# Designing a minibinder against an ArnR1-like winged helix-turn-helix domain

The target is the ArnR1-like winged helix-turn-helix domain-containing protein from the archaeon *Nitrososphaeraceae*.

Target sequence: MEVPGKHVKIIRHRGPHRENYEIVNDILQFVASKYNCNRAEVTFAASLTYGQQKRYMGFLTHMGLILISSESDYFKGYEISQLGRKYLQVFAEIEDDLRPAG

Starting binder, a 77-residue minibinder: RFRRILREFKEILEEIIESGGSDEDLNRIARLAIRYIRDATEAFAKTGSSDEAEKRFLAYVLKRLIDEGFDAYDEDQ

Predicted structure:
């Protein structure tokens, strides 16, 4: 990918920023795709800054959309909750209508 | 198809209310979203709008729910 800023992004057709609902979807899709993923994996998959990582993972855990599947002093793994899977199902049904320009 | 989407979205909101039991901001936001869905359903029934128009409104409500949830979460930090 040829996006300036030194990150390899696999998400296409992005503007300069993502709205909250887009970032939430990117995170949840990745967490749903891999059991017990860690913060670094999520950060790379969803193209998060350090601040976004803390804010979004905190929010999603607080809302119950993701769960901590394992934790130690040096590791925290995540999995998607039933609520998170319901979010993805609804998102997929209305995805084309979420974008501003279609 | 649209009724299934409404059911899934309502289930999300109900889960948020249950899981956020002591969190008044999250509960308020979820109840507001349920009100939006009810009002939109009534309005669409009166005008005979298309499934696509109803999906577009649901997408708007989803965006608002997430943004309002983040605003409440950020204030709690």
């Amino acid at each position: 990918m040829e996006v300036p800023g030194k990150h390899v992004k696999i998400i296409r057709h992005r503007g300069p920023h993502r709205e909250n609902y887009e970032i939430v979807n990117d995170i949840l899709q990745f967490v749903a795709s891999k059991y017990n993923c860690n913060r670094a994996e999520v950060t790379f998959a969803a193209s998060l800054t350090y601040g976004q990582q803390k804010r979004y993972m905190g929010f999603l855990t607080h809302m119950g959309l993701i769960l901590i599947s394992s934790e130690s002093d040096y590791f925290k793994g995540y999995e998607i909750s039933q609520l998170g899977r319901k979010y993805l199902q609804v998102f997929a049904e209305i995805e084309d209508d979420l974008r501003p320009a279609g | 198809r649209f009724r299934r989407i409404l059911r899934e979205f309502k289930e999300i909101l109900e889960e948020i209310i249950e899981s956020g039991g002591s969190d008044e901001d999250l509960n308020r936001i979820a109840r507001l979203a349920i009100r939006y869905i009810r009002d939109a359903t009534e309005a669409f029934a009166k005008t005979g709008s298309s499934d696509e128009a109803e999906k577009r409104f649901l997408a708007y409500v989803l965006k608002r729910l997430i943004d309002e949830g983040f605003d409440a979460y950020d204030e709690d930090q």

Nobody has measured binding here: every structure and every outcome below is computed by a structure prediction model.

## Helix 1 and the middle of helix 3

Is the predicted effect on affinity positive, negative or null when the starting design takes E to D at position 8, I to W at position 12 and A to L at position 59? Positive, and by a wide margin, so this candidate becomes the incumbent. On the binder's first helix, I12 sits against the target's L83, K86, Y87 and V90. W12 keeps the first three, reaches M63, and its side chain hydrogen-bonds to the backbone of L83. On helix 3, A59 touches only L98, while L59 rests on Y21 and I94. D8 now sits against E93, a like charge. The likely gain is the larger nonpolar surface of W12 and L59, though the three changes were never separated.

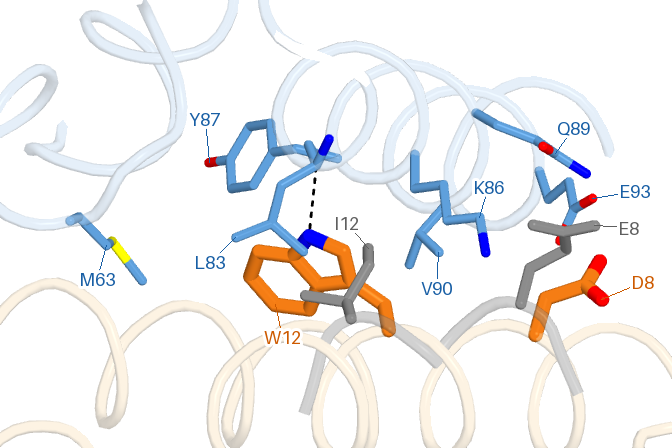
I to W at position 12 and E to D at position 8, with the old side chains in gray, the new ones in orange and target residues including M63, L83, K86, Y87 and E93 in blue. Here and below, any dashes link polar atoms that lie close in one sampled model; a bond that most other predictions lack is treated as absent in the text.

If we now introduce F to W at position 9 and L to I at position 62, does predicted binding go down? Yes, it drops, and the incumbent stays. On helix 1, W9 still meets the target's V90, as F9 did. On helix 3, I62 keeps Y21 and Y87 and adds V90, while neighboring L59 loses I94. The contacts alone barely account for the drop. One possibility is that these side chains, similar in character but different in shape, fit less well.

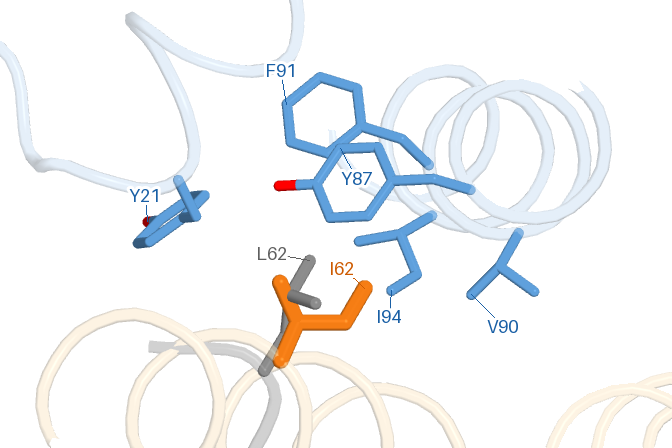
L to I at position 62, near the target's Y21, Y87, V90, F91 and I94.

A colleague asks us to check a candidate with D to S at position 8, F to R at position 9 and K to R at position 55: is it a better binder than the incumbent? No, it is predicted to be a much poorer one, and it is set aside. S8 makes only marginal contact with the target's Q89, V90 and E93. R9 still lies against V90, but a charged side chain is a poor match for a nonpolar one, which may be part of the problem. On helix 3, K55 has a salt bridge to D97; R55 stays beside D97 and hydrogen-bonds to its backbone. Position 55 therefore looks like an unlikely culprit, but the bundle doesn't prove it.

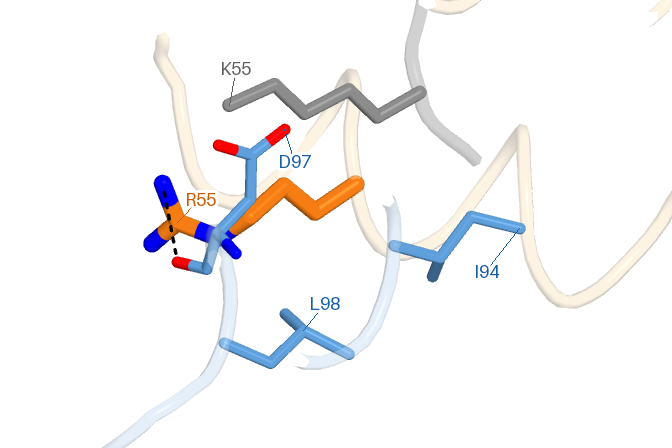
K to R at position 55, beside the target's I94, D97 and L98.

Rank this one against the incumbent: W to D at position 12, S to Y at position 19 and L to A at position 26. Which is expected to bind more strongly? The incumbent, by a large margin. W12's broad contact with M63, L83, K86 and Y87 shrinks to a faint touch on K86 by D12, and the hydrogen bond to L83 disappears. Y19 finds no lasting partner on the target. On helix 2, A26 only grazes H62 and M63, where L26 sat firmly on M63. The whole binder also shifts, so contacts can't be matched one for one. Swapping a large aromatic for a small charged group is a plausible main cause, but the three changes came together.

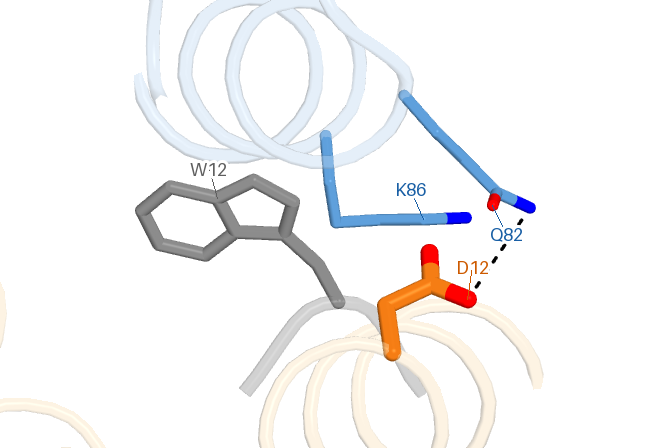
W to D at position 12, with the old binder laid onto the new pose, near the target's Q82 and K86.

## Position 55 and the far end of helix 3

What is the predicted outcome of K to R at position 55 together with F to L at position 70? An improvement, and this candidate becomes the incumbent. R55 gives up K55's salt bridge to D97 and rests on L98. Near the end of helix 3, L70 touches the same four target residues as F70: N20, R55, Y56 and F59. Elsewhere, the binder's R4 gains a salt bridge with E93, F9 reaches I94 and L62 reaches F91. These gains may explain the result, but the contacts don't show which substitution brings them.

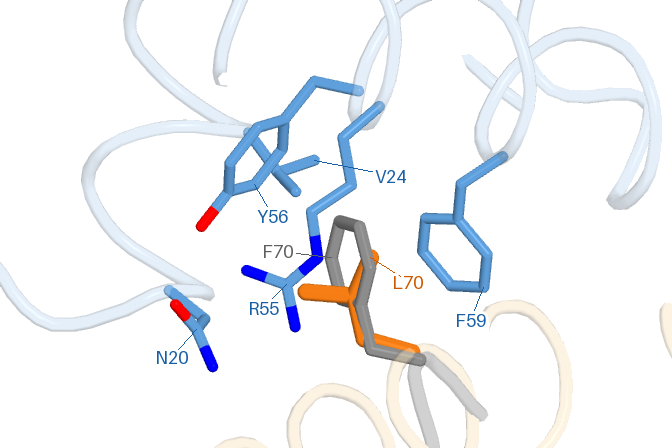
F to L at position 70, among the target's N20, V24, R55, Y56 and F59.

Suppose there is budget only for variants predicted to improve binding. Does L to V at position 62 with L to I at position 70 qualify? It doesn't; predicted binding falls sharply, and the incumbent remains. V62 keeps the target's Y87 and F91 but loses Y21, as expected of a shorter side chain. I70 touches all four of L70's partners. F9 loses I94 and D8 loses its hydrogen bond to Q89, yet E15, I16 and L59 each gain a contact. The tally is too mixed to explain so large a fall; branching close to the backbone may suit these positions poorly.

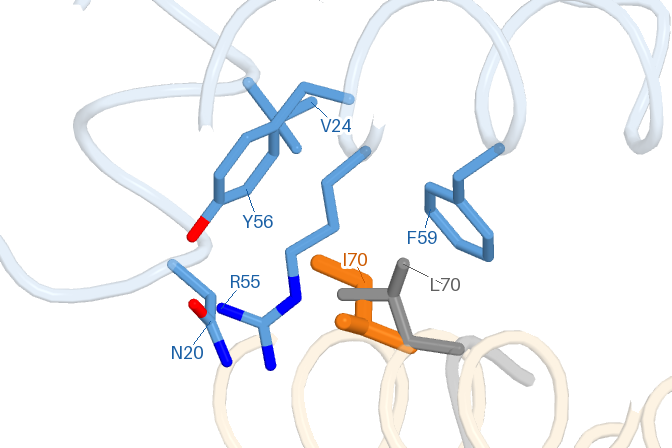
L to I at position 70, among the target's N20, V24, R55, Y56 and F59.

Is the predicted effect on affinity positive, negative or null for E to Y at position 11, L to V at position 26 and R to Y at position 55? Negative, and strongly so; nothing is carried forward. On helix 1, E11's salt bridge with the target's K86 is lost, and Y11 finds no steady partner. V26 only skims M63. Y55 actually gains contact, meeting D97 as well as L98. Losing the charge pairing at position 11 is a reasonable suspect, but W12, F9 and D8 lose contacts too, and no single change can be blamed.

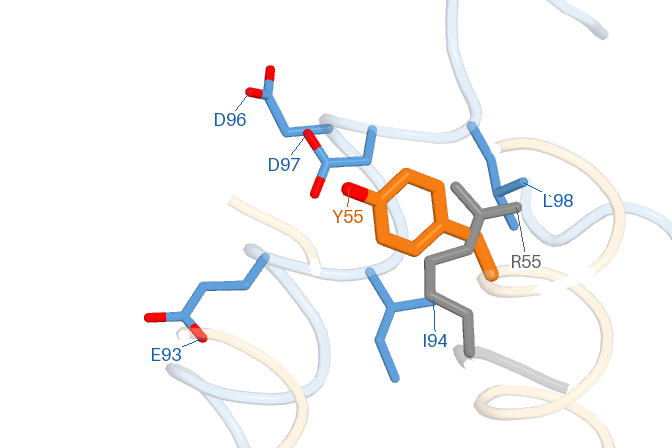
R to Y at position 55, near the target's E93, I94, D96, D97 and L98.

If we introduce R to D at position 55, L to S at position 59 and L to E at position 70, does predicted binding go down? Yes, it drops a long way, and the incumbent holds. In the incumbent, R55 rests on the target's L98, L59 on Y21 and I94, and L70 on N20, R55, Y56 and F59. The model can't place this candidate reliably, so there are no new contacts to compare. A fair inference is that polar and acidic groups replace nonpolar surface that helix 3 relies on.

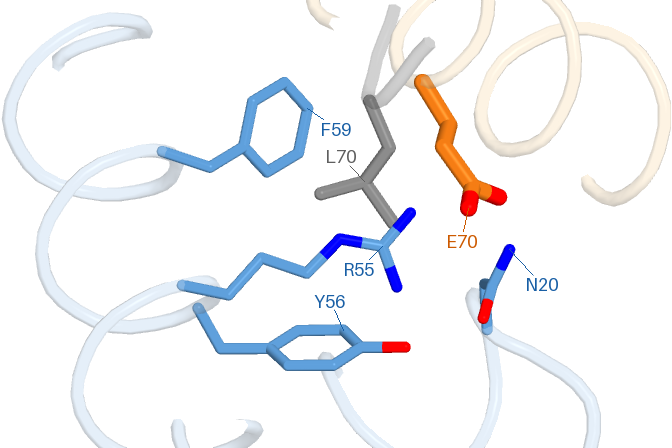
L to E at position 70, with the variant laid onto the earlier design's pose, near the target's N20, R55, Y56 and F59.

## Around the target's M63

Now a candidate with L to I at position 26 and D to Y at position 71: is it predicted to be a better binder than the incumbent? No, the two are on par, and the incumbent stays. I26, on helix 2, still sits against the target's M63. On helix 3, D71 has only a slight touch on R55, and Y71 has no lasting contact. I16 picks up M63 without a visible benefit. Replacing one nonpolar side chain with another of equal size is a mild change, which fits the flat result.

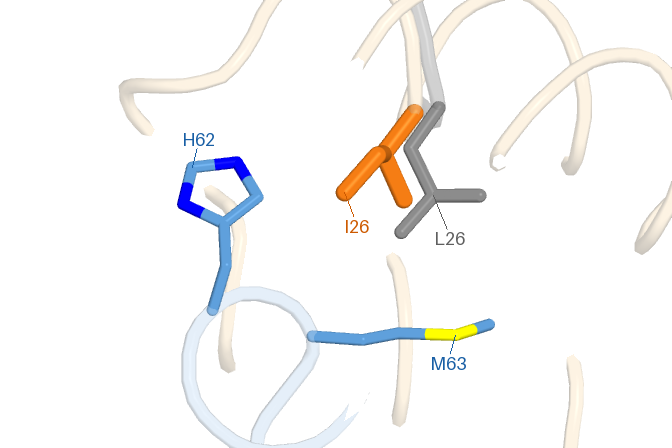
L to I at position 26, beside the target's H62 and M63.

Rank I to L at position 16 plus G to L at position 69 against the incumbent: which is modelled as binding the target more strongly? The new candidate, and it takes over as incumbent. On helix 1, I16 rests on L83, while L16 covers both L83 and M63. On helix 3, G69 merely brushes F59, while L69 sits against F59 and M63. There are losses too: W12 lets go of M63 and L62 of F91. The likeliest reason for the gain is added nonpolar contact around M63, supplied by both substitutions at once.

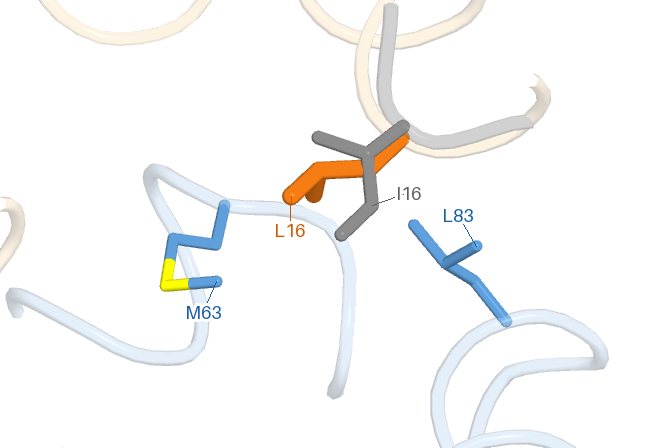
I to L at position 16, beside the target's M63 and L83.

## The last turns of helix 3

What is the predicted outcome of K to M at position 63, L to A at position 70 and D to S at position 74? A large reduction, so the incumbent stays. K63 contacts the target's Y21 and has a salt bridge with E19; D74 has one with R55; L70 covers N20, R55, Y56 and F59. The model gives no dependable placement for the variant, so its contacts are unknown. Two charge pairings and much of a nonpolar side chain are removed together, and any of these could matter.

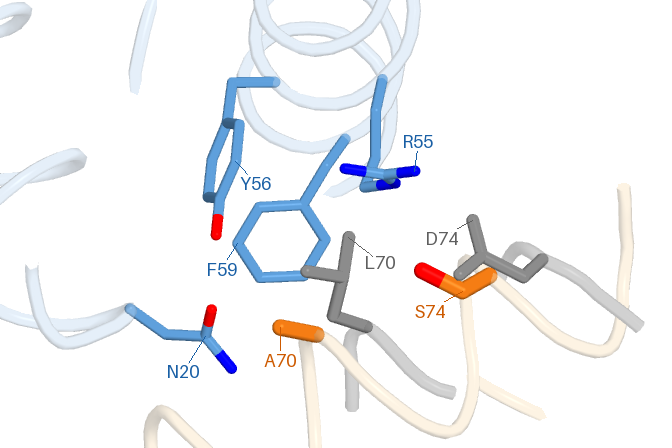
L to A at position 70 and D to S at position 74, near the target's N20, R55, Y56 and F59.

With budget only for predicted improvements, does E to P at position 24 with D to N at position 67 qualify? It doesn't; predicted binding is flat, and the incumbent is kept. Position 24, on helix 2, has no steady target contact before or after. On helix 3, D67 hydrogen-bonds to N20 but lies near E19, which carries the same charge. N67 keeps the hydrogen bond and removes the repulsion. That relief might have helped, but no net gain appears; I5 also loses its contact with D97.

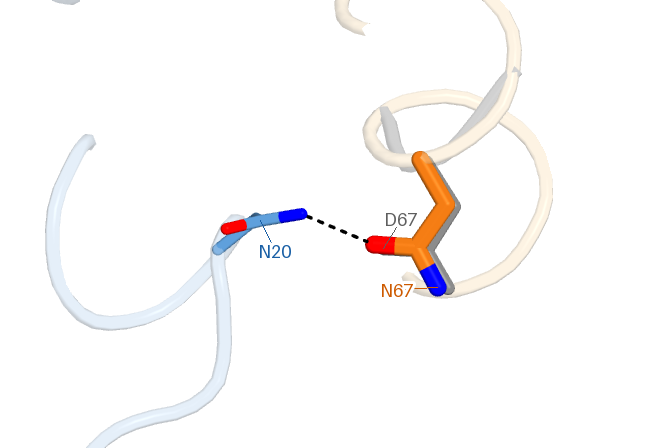
D to N at position 67, with the old binder laid onto the new pose, beside the target's N20.

Is the predicted effect on affinity positive, negative or null for I to N at position 5, Y to I at position 73 and D to E at position 74? Negative, so the incumbent stands. On helix 1, I5 sits against the target's E93 and D97, while N5 only grazes them. I73 keeps F59 and H62 but loses G58, and E74 preserves the salt bridge with R55. The weaker contacts at positions 5 and 73 are the likelier causes, but they can't be told apart here.

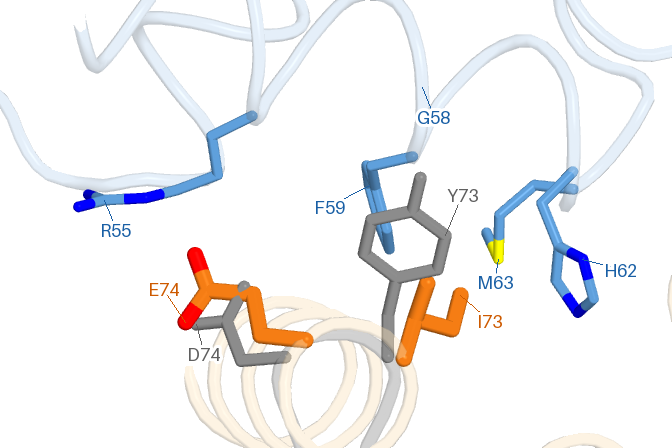
Y to I at position 73 and D to E at position 74, near the target's R55, G58, F59, H62 and M63.

If we introduce I to M at position 66 and L to F at position 70, does predicted binding go down? No, it holds steady, and the incumbent is retained. M66 gives up N20 but keeps Y21 and Y87 and adds V24 and F59. F70 keeps all of L70's partners and also gains V24. The extra contact brings no predicted benefit. Both new side chains are large and nonpolar, which may be why this surface tolerates them.

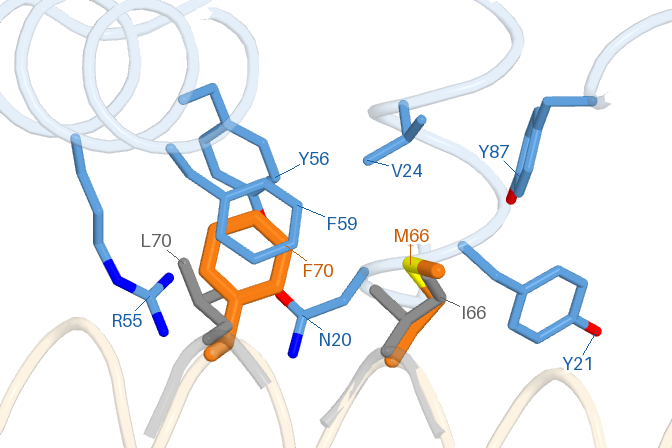
L to F at position 70 and I to M at position 66, among the target's N20, Y21, V24, R55, Y56, F59 and Y87.

## Helix 1 again, and both ends of helix 3

Here is another to check: F to L at position 9 and W to L at position 12. Is it predicted to be a better binder than the incumbent? No, it is much poorer, and it is dropped. L9 keeps the target's V90 but loses I94. L12 keeps K86 and Y87 and gains V90, but loses L65, L83 and the hydrogen bond to L83's backbone. Leucine is nonpolar but has neither tryptophan's aromatic surface nor its hydrogen-bonding group, which probably contributes.

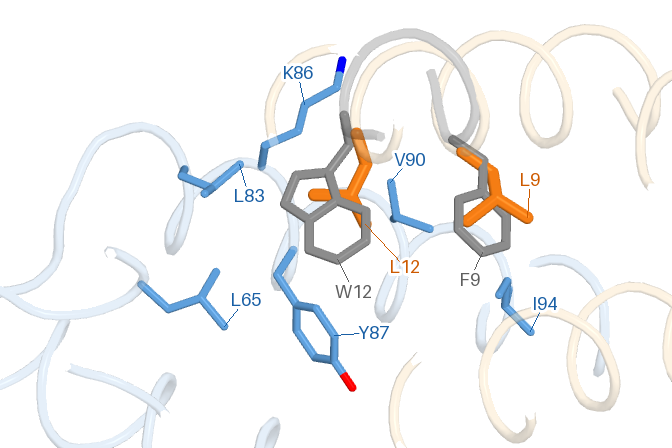
W to L at position 12 and F to L at position 9, near the target's L65, L83, K86, Y87, V90 and I94.

Rank E to D at position 52, L to K at position 62 and L to Y at position 69 against the incumbent: which is expected to bind more strongly? The incumbent, by a large margin. Position 52 has little to lose, since E52 only brushes L98. Y69 still meets F59 and M63. K62 keeps Y21 and swaps Y87 for F91, placing a positive charge among aromatic residues where L62 was nonpolar. That mismatch is the most plausible cause, though not an isolated one.

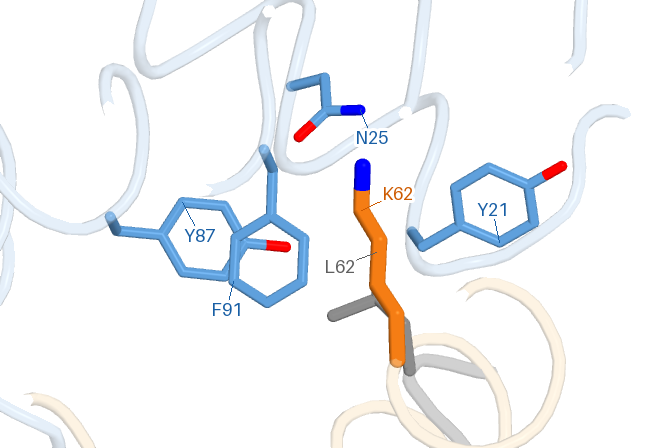
L to K at position 62, near the target's Y21, N25, Y87 and F91.

What is the predicted outcome of D to E at position 51 with D to N at position 74? No meaningful shift, and the incumbent stays. D51 lies near the target's D97, a like charge, and E51 has no steady contact there. N74 only grazes R55, so the salt bridge is gone. Relief at one end of helix 3 may offset the loss at the other, or neither may matter much.

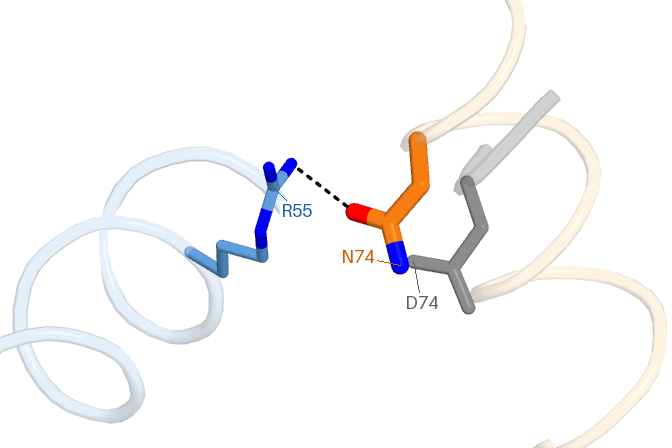
D to N at position 74, beside the target's R55.

Does R to K at position 1, I to A at position 5 and Y to R at position 73 qualify as a predicted improvement? It doesn't; predicted binding is flat, and the incumbent is kept. Position 1 has no steady contact either way. A5 keeps E93 but loses D97. R73 holds G58, F59 and H62, and its side chain hydrogen-bonds to the backbone of G58. The binder's D71 also gains a salt bridge with R55. These new polar contacts may make up for what the smaller A5 gives away.

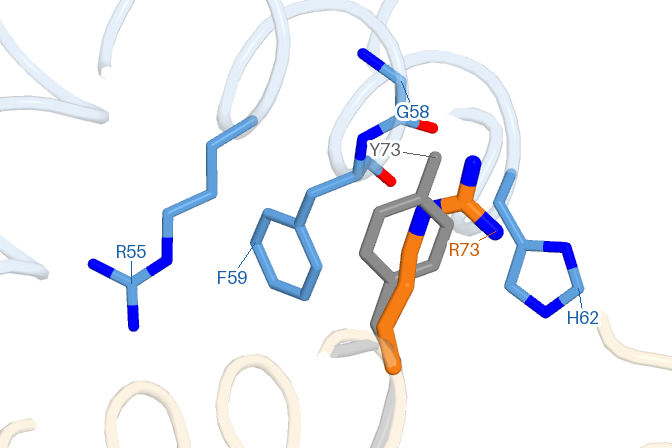
Y to R at position 73, near the target's R55, G58, F59 and H62.

Last, is the predicted effect on affinity positive, negative or null for D to R at position 8 and L to N at position 16? Strongly negative, so the incumbent is never displaced. R8 replaces a like-charge clash with a salt bridge to the target's E93, and still touches Q89. N16 keeps L83 but loses M63. Since position 8 seems to gain, the polar side chain at position 16 is the likelier problem, but the pair was not split.

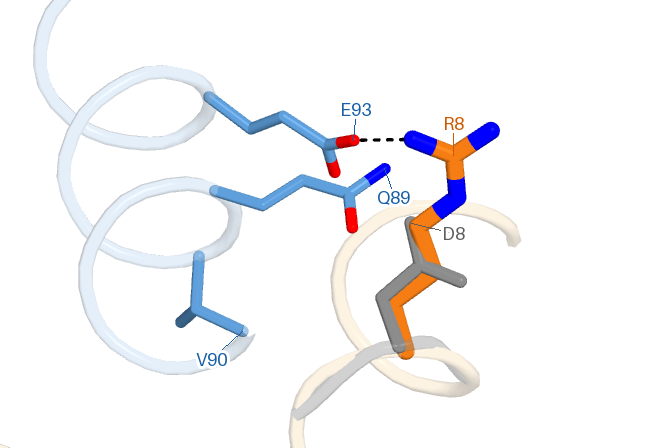
D to R at position 8, near the target's Q89, V90 and E93.

The overall best is therefore the candidate that brought in L16 and L69, which also carries D8, W12, R55, L59 and L70. It is predicted to be far better than the starting design.

Final binder: RFRRILRDFKEWLEELIESGGSDEDLNRIARLAIRYIRDATEAFAKTGSSDEAERRFLLYVLKRLIDELLDAYDEDQ

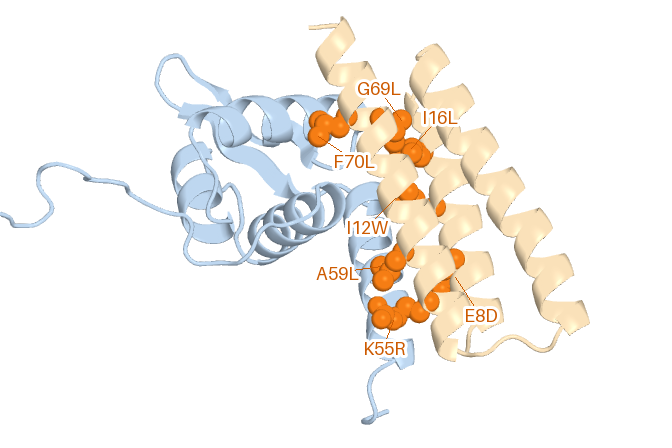
The whole final complex, with the target in pale blue, the binder in pale orange and the side chains that differ from the start as orange spheres.

## What this target wants from a binder

The predictions favor two helices that present nonpolar side chains to the target, with charged residues around them. On helix 1, position 12 is the clearest case: tryptophan arrives with the largest gain, and the candidates carrying aspartate or leucine there fall far behind. Position 9 favors phenylalanine, since tryptophan, arginine and leucine all appear in weaker candidates. Position 16 favors leucine, which reaches M63 and L83.

On helix 3, leucine is the safest choice at position 62, where isoleucine, valine and lysine all sit in losing candidates. Position 70 wants a sizeable nonpolar side chain: leucine and phenylalanine both serve, while alanine, glutamate and isoleucine accompany large losses. Leucines at positions 59 and 69 came in with improvements. Arginine at position 55 has a mixed record, present in one loss and one gain, while tyrosine and aspartate there appear only in losses.

Other positions look more forgiving. Position 73 accepts tyrosine or arginine, and position 26 accepts leucine or isoleucine, but smaller side chains at 26 appear in losing candidates. The salt bridge from position 74 to the target's R55 may be dispensable, since asparagine there costs nothing overall.

What to avoid, on these predictions, is putting polar or charged groups where the binder meets M63, L83, Y87 and F59, or trimming the large side chains there. Nor is an added contact or salt bridge a promise of stronger predicted binding. Nearly every lesson rests on substitutions made together, so each is a lead to test singly rather than a settled rule.